# A helical minibinder on the sheet of a DUF4258 protein

The binder covered a β-sheet face of a DUF4258 domain-containing protein from Pseudomonadota. Aliphatic and aromatic side chains filled the middle of this surface, bordered by an arginine-bearing helix and the C-terminal loop.

Target sequence: MDLTHHAVERMQQRGIARAELDCLLRYGRPEYDHHGGRIFFVDKSSRRRLAAHFGSRLAERVGRLYAVVGHDGAVLTVGHRFHRIKRH

Starting 82-residue minibinder: MNLEEGITESRKLAKRLSGKKGARHKRAIELLKQIIRAAKKNDKKAVKKIALELVMVASTPDPALDNVQDLAASLVMWVHEQ

The predicted pose of the binder on its target:
């Protein structure tokens, strides 16, 4: 899945590793809007599977993530749940 | 993030955007107001539907929308977990 320049910049700014994004997209669950866009995130059962395969540290990190995918399949951006982002 | 926190944060973000004139900023403000109304009615399905549209609207390089993006995603994820 291709990444936009914005998605790459967000990952760098937020310390999100490419391997974490890949896990999110592989094990995450898409939620669709009415226009073909998607948001991927890991639900509780998928988080449990991630922990079993890759360890609890990675599962915890990926469980905080979301990815927005456009109608063309490109990753538009990546981020963390609102409460976990602190910027000064 | 629960619905009460969603209302509080949505109001804050709508206020921060109020001086912005772009079509995307105006749409984000309208969707934030819709989220507030749906959340006050405890209408989780409506909140999720509106937040899904909002996250797509906010997924642009504009840093003014970074927190809107995270809030909208957090609401989708929270409703899914209920």
């Amino acid at each position: 899945m291709d990444l936009t320049h914005h998605a790459v910049e967000r990952m760098q700014q937020r310390g999100i590793a490419r391997a974490e994004l890949d896990c999110l997209l592989r094990y995450g669950r898409p939620e669709y809007d009415h226009h073909g866009g998607r948001i991927f995130f890991v639900d509780k059962s998928s988080r449990r599977r991630l922990a079993a395969h890759f360890g609890s540290r990675l599962a915890e990190r990926v469980g905080r993530l979301y990815a927005v995918v456009g109608h063309d399949g490109a990753v538009l951006t990546v981020g963390h749940r609102f409460h976990r982002i602190k910027r000064h | 993030m629960n619905l009460e926190e969603g209302i509080t944060e949505s109001r804050k973000l709508a206020k921060r955007l109020s001086g912005k004139k772009g079509a995307r900023h105006k749409r984000a403000i309208e969707l934030l107001k819709q989220i507030i109304r749906a959340a006050k009615k405890n209408d989780k399905k409506a909140v999720k539907k509106i937040a899904l549209e909002l996250v797509m609207v906010a997924s642009t390089p504009d840093p003014a929308l970074d927190n809107v993006q995270d809030l909208a995603a957090s609401l989708v994820m929270w409703v899914h977990e209920q």

Binder helices 3 and 4 lay across target F41, Y66 and V68, with salt bridges to target R10, R14, E31 and R81 around them. All structures and binding effects described here were computed rather than measured. Each design was made from the best design so far and compared with it.

## The helix 3–4 loop and its flanking helices

T60V, in the loop between these helices, left predicted binding essentially unchanged. The hydrogen bond to target H6 came from the binder's backbone, so valine could make it too. Threonine stayed.

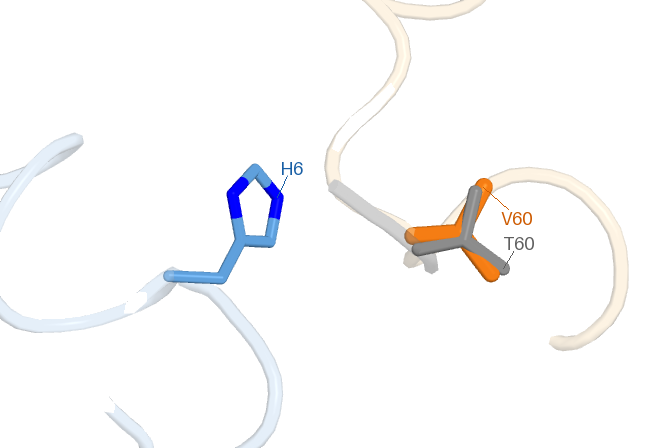
T60V beside target H6, with the old side chain gray, the new one orange and target residues blue. Throughout, dashed lines are the polar contacts of just the one model drawn; some don't hold up in repeat predictions, and the text doesn't count them.

E5N+L13V+H80W weakened predicted binding. Neither helix 1 position, 5 or 13, held a steady target contact before or after. On helix 4, tryptophan kept histidine's contacts with target R29 and F41 and added a hydrogen bond to target E31, but packing against target H34 and Y66 was lost elsewhere.

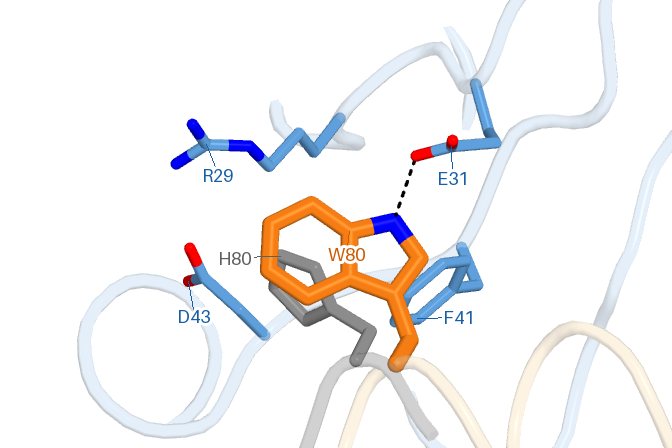
H80W with target R29, E31, F41 and D43.

With L52K+D70G+S74F, the modelled interface deteriorated sharply. Lysine on helix 3 turned a packing contact with target E31 into a salt bridge. On helix 4, however, glycine gave up the bonds to target R14 and Y66, and phenylalanine traded serine's hydrogen bond to the target F82 backbone for packing. These polar losses may have outweighed the gains.

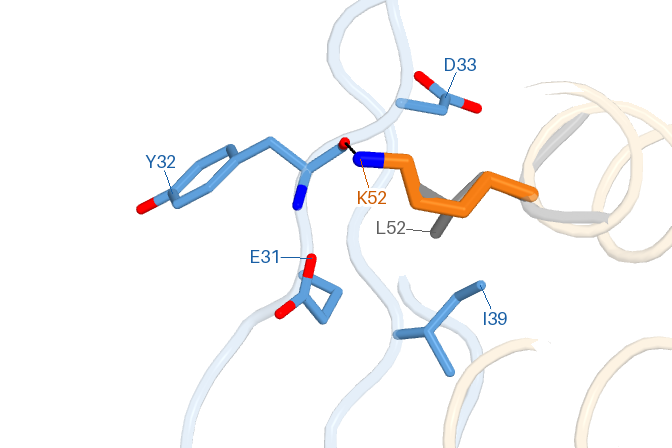
L52K among target E31, Y32, D33 and I39.

M56R+D66H+L71R was far inferior by the score. Binder R56, on helix 3, paired with target D33 but abandoned methionine's contacts with target G37 and V68. On helix 4, H66 lost the salt bridge to target R10, while R71 reached target F82. Either loss could have mattered.

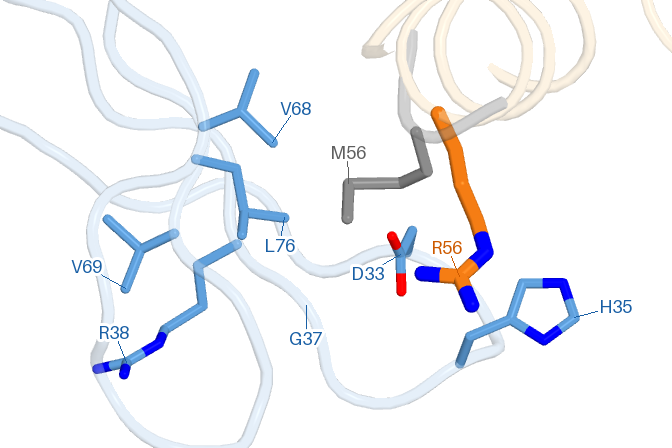
M56R near target D33, H35, G37 and V68.

D66E made no appreciable difference to predicted binding and was not kept. Glutamate preserved the charge and the salt bridge to target R10 and also reached target R14, while helix 3 lost contact with target D33 and H34.

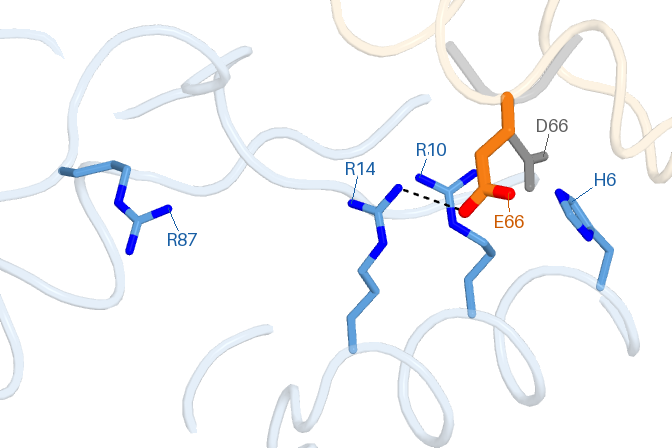
D66E with target H6, R10, R14 and R87.

## The middle of the sheet

S59I+Q69L+A73F greatly reduced predicted binding. Binder S59, in the loop, had rested against target V68 and L76, and binder Q69 and A73, on helix 4, against target Y66. The edited binder could not be placed reliably, so crowding by the larger side chains is only a guess.

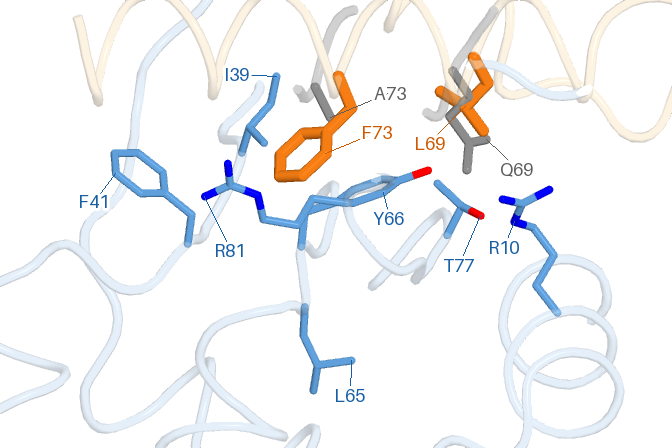
Q69L and A73F with target R10, F41, Y66 and T77.

S59A+Q69I+L71F improved predicted binding and became the best design so far. Alanine kept serine's contacts with target V68 and L76. Isoleucine shed glutamine's hydrogen bonds to target R10, Y66 and T77 but stayed against the tyrosine. Binder F71 grazed target F82, and binder V55 gained contact with target V68. The sheet may suit compact nonpolar side chains, although no single edit can take the credit.

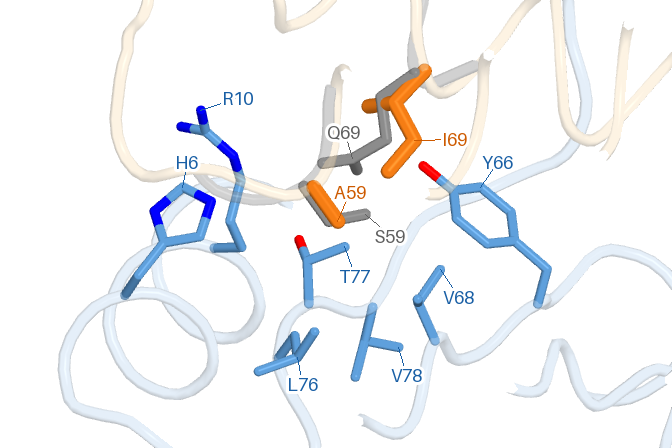
Q69I and S59A with target R10, Y66, V68, L76 and T77.

## The rim and the target's C-terminal loop

Predicted binding was much weaker with K48R+M56I+E81L. On helix 3, arginine preserved the salt bridge to target E31, but isoleucine lacked methionine's reach to target V68. On helix 4, leucine could not replace glutamate's salt bridge to target R81. Both losses plausibly contributed.

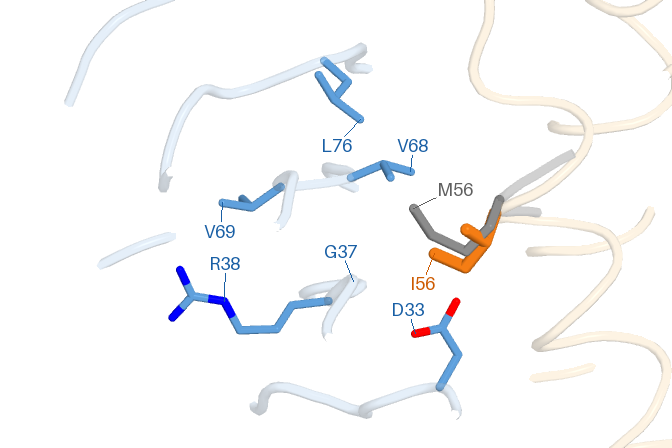
M56I near target D33, G37 and V68.

M1V+D62E+F71W was inferior by the score. Valine lost the N-terminal methionine's light contact with target F82, whereas tryptophan engaged that ring more fully than phenylalanine had. Binder loop position 62 had no steady partner either way, and binder M56 lost contact with target D33.

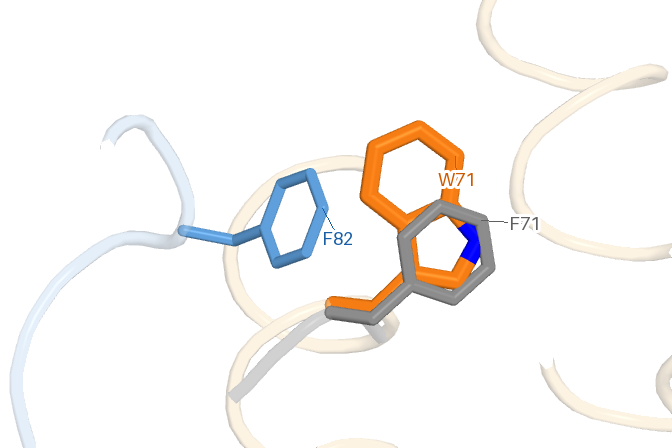
F71W beside target F82.

The modelled interface deteriorated with P61H+I69M+H80Y. Histidine, like proline, lay against target H6, methionine extended from target Y66 to T77, and tyrosine added hydrogen bonds to target R29 and D43. Packing against target D33 and L76 was lost elsewhere, but these mixed changes offer no clear explanation.

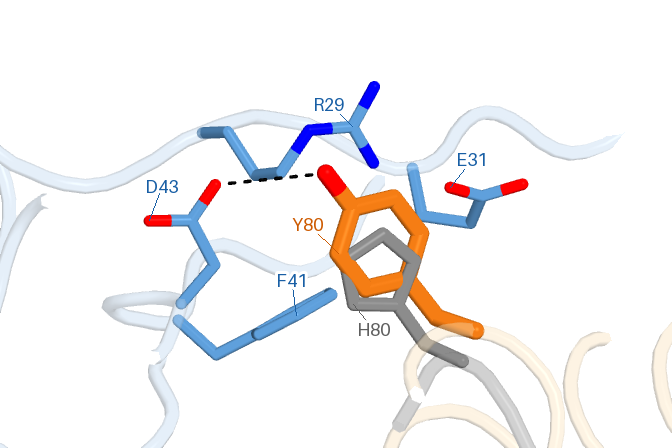
H80Y with target R29, E31, F41 and D43.

D66N+I69F+H80Q made predicted binding far weaker. The edits removed the charge that paired with target R10 and R14, added bulk beside target Y66, and took away the ring against target R29 and F41. No dependable binding arrangement emerged, so their effects could not be traced.

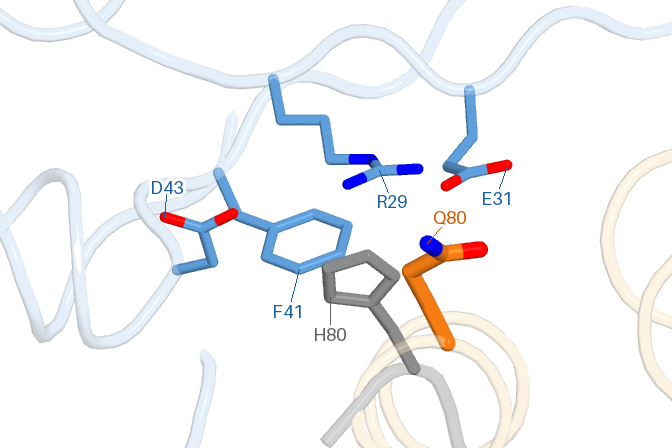
H80Q with target R29, E31, F41 and D43.

After E5M, on helix 1, predicted binding was about the same. Glutamate had formed a salt bridge to target K86 in the best design so far, and methionine found no lasting partner, suggesting that the bridge contributed little. The edit was dropped.

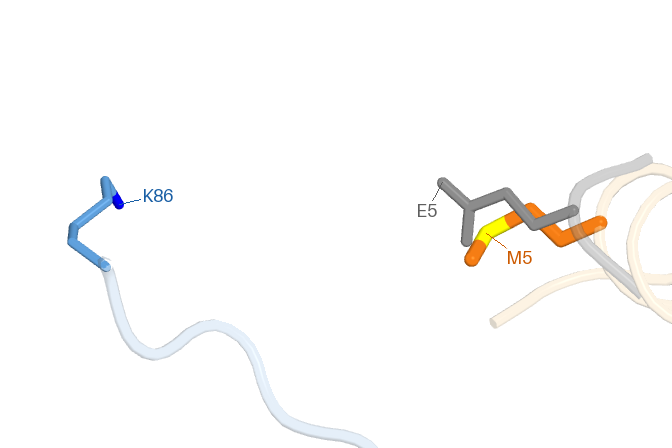
E5M beside target K86.

H80W alone reduced predicted binding. Tryptophan retained the contacts with target R29 and F41 and added target E31, so lost contacts do not explain the result. Histidine's smaller, more polar ring may better suit this charged edge.

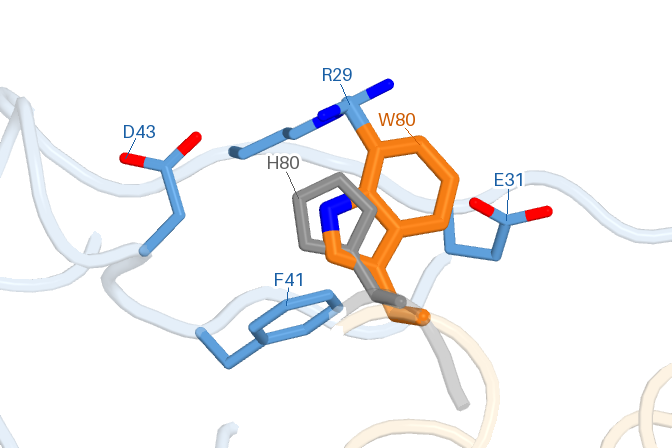
H80W with target R29, E31, F41 and D43.

D66V gave weaker predicted binding. Valine only brushed target R10 and R14, where aspartate had made salt bridges, and the backbone hydrogen bond from binder T60 to target H6 disappeared. Since glutamate had been tolerated, negative charge appears to be what mattered here.

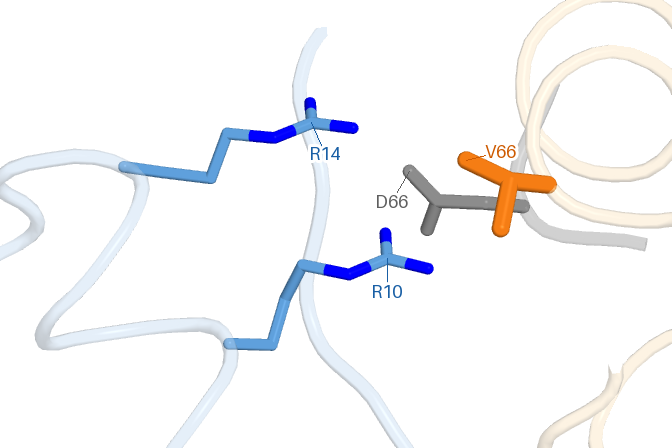
D66V beside target R10 and R14.

With E5W, predicted binding was effectively unchanged. Tryptophan exchanged the salt bridge to target K86 for packing against target F82 and I85, while binder E9 lost its own contact with F82. It looked like an even trade, and glutamate stayed.

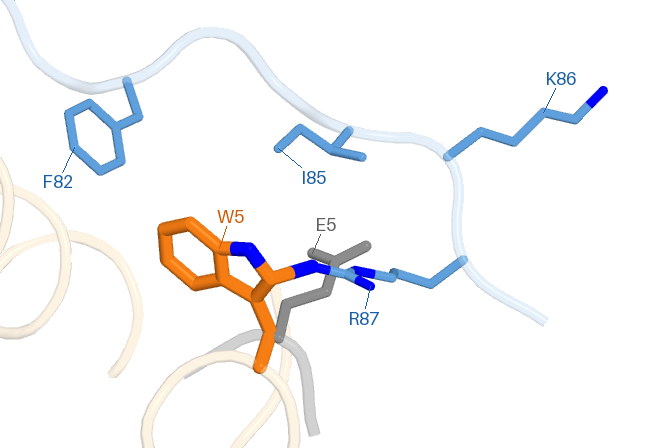
E5W with target F82, I85, K86 and R87.

## Helix 4 over target I39 and F41

R37E+V57T+M77I was superior by the score and was carried forward. Binder positions 37, on helix 2, and 57, on helix 3, had no persistent target contact before or after, and isoleucine met target F41 and R81 as methionine had. Elsewhere, binder M1 gained a backbone hydrogen bond with target H83, binder E9 shifted from target F82 to I85, and binder L52 reached target Y32, while binder A59 left target V68. The binder may have settled differently, though which edit was responsible is unknown.

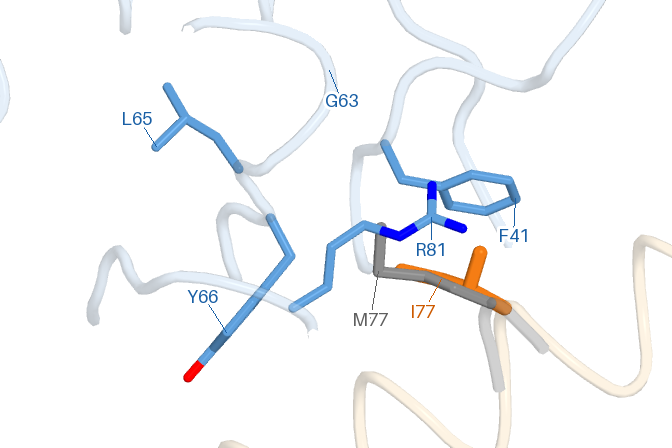
M77I with target F41, L65, Y66 and R81.

V76L, on helix 4, strengthened predicted binding and was kept. Valine had scarcely reached target I39, whereas the longer leucine sat against it, probably filling a hydrophobic gap. Binder V55 also met target I39 and binder A59 regained target V68, although a contact with target H34 and the hydrogen bond from binder H80 to target E31 were lost.

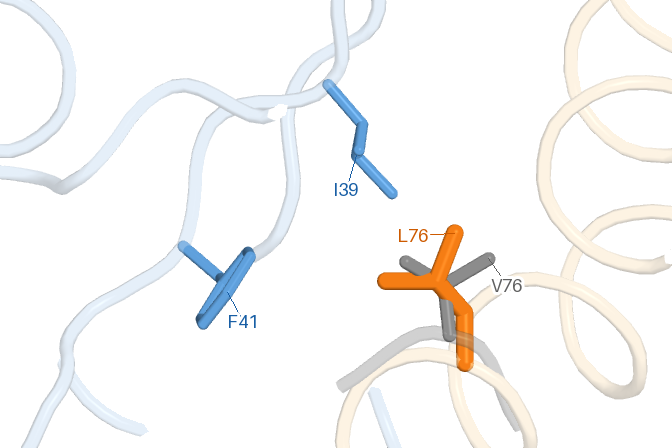
V76L beside target I39 and F41.

## The whole interface

The best design overall carried R37E+V57T+S59A+Q69I+L71F+V76L+M77I. Its predicted binding was far stronger than that of the starting design, and its interface was modelled with confidence.

Final sequence: MNLEEGITESRKLAKRLSGKKGARHKRAIELLKQIIEAAKKNDKKAVKKIALELVMTAATPDPALDNVIDFAASLLIWVHEQ

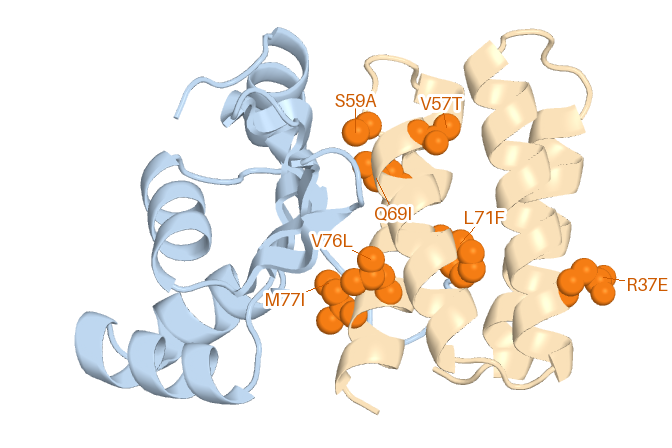
The final complex, with the target pale blue, the binder pale orange and side chains that differ from the start as orange spheres.

The predictions favor a nonpolar center, with binder L52, V55, M56, A59, I69, A73, L76 and I77 covering target I39, F41, Y66, V68 and L76. Leucine at binder position 76 has the clearest support, because the other retained edits arrived in groups. Binder M1 and F71 extend the nonpolar cover to target F82 and I85.

Around this center, they favor an acid at binder position 66 facing target R10, and histidine at binder position 80 against target R29 and F41. Less direct evidence supports keeping binder D70 and E81 for the target's arginines and binder S74 for the backbone of target F82. Binder positions 5 and 60 appear tolerant.

The predictions argue most directly against valine at binder position 66 and tryptophan at 80. Combined edits also counsel against replacing binder M56, removing the other interface acids on helix 4, or adding bulk at binder positions 59, 69 and 73.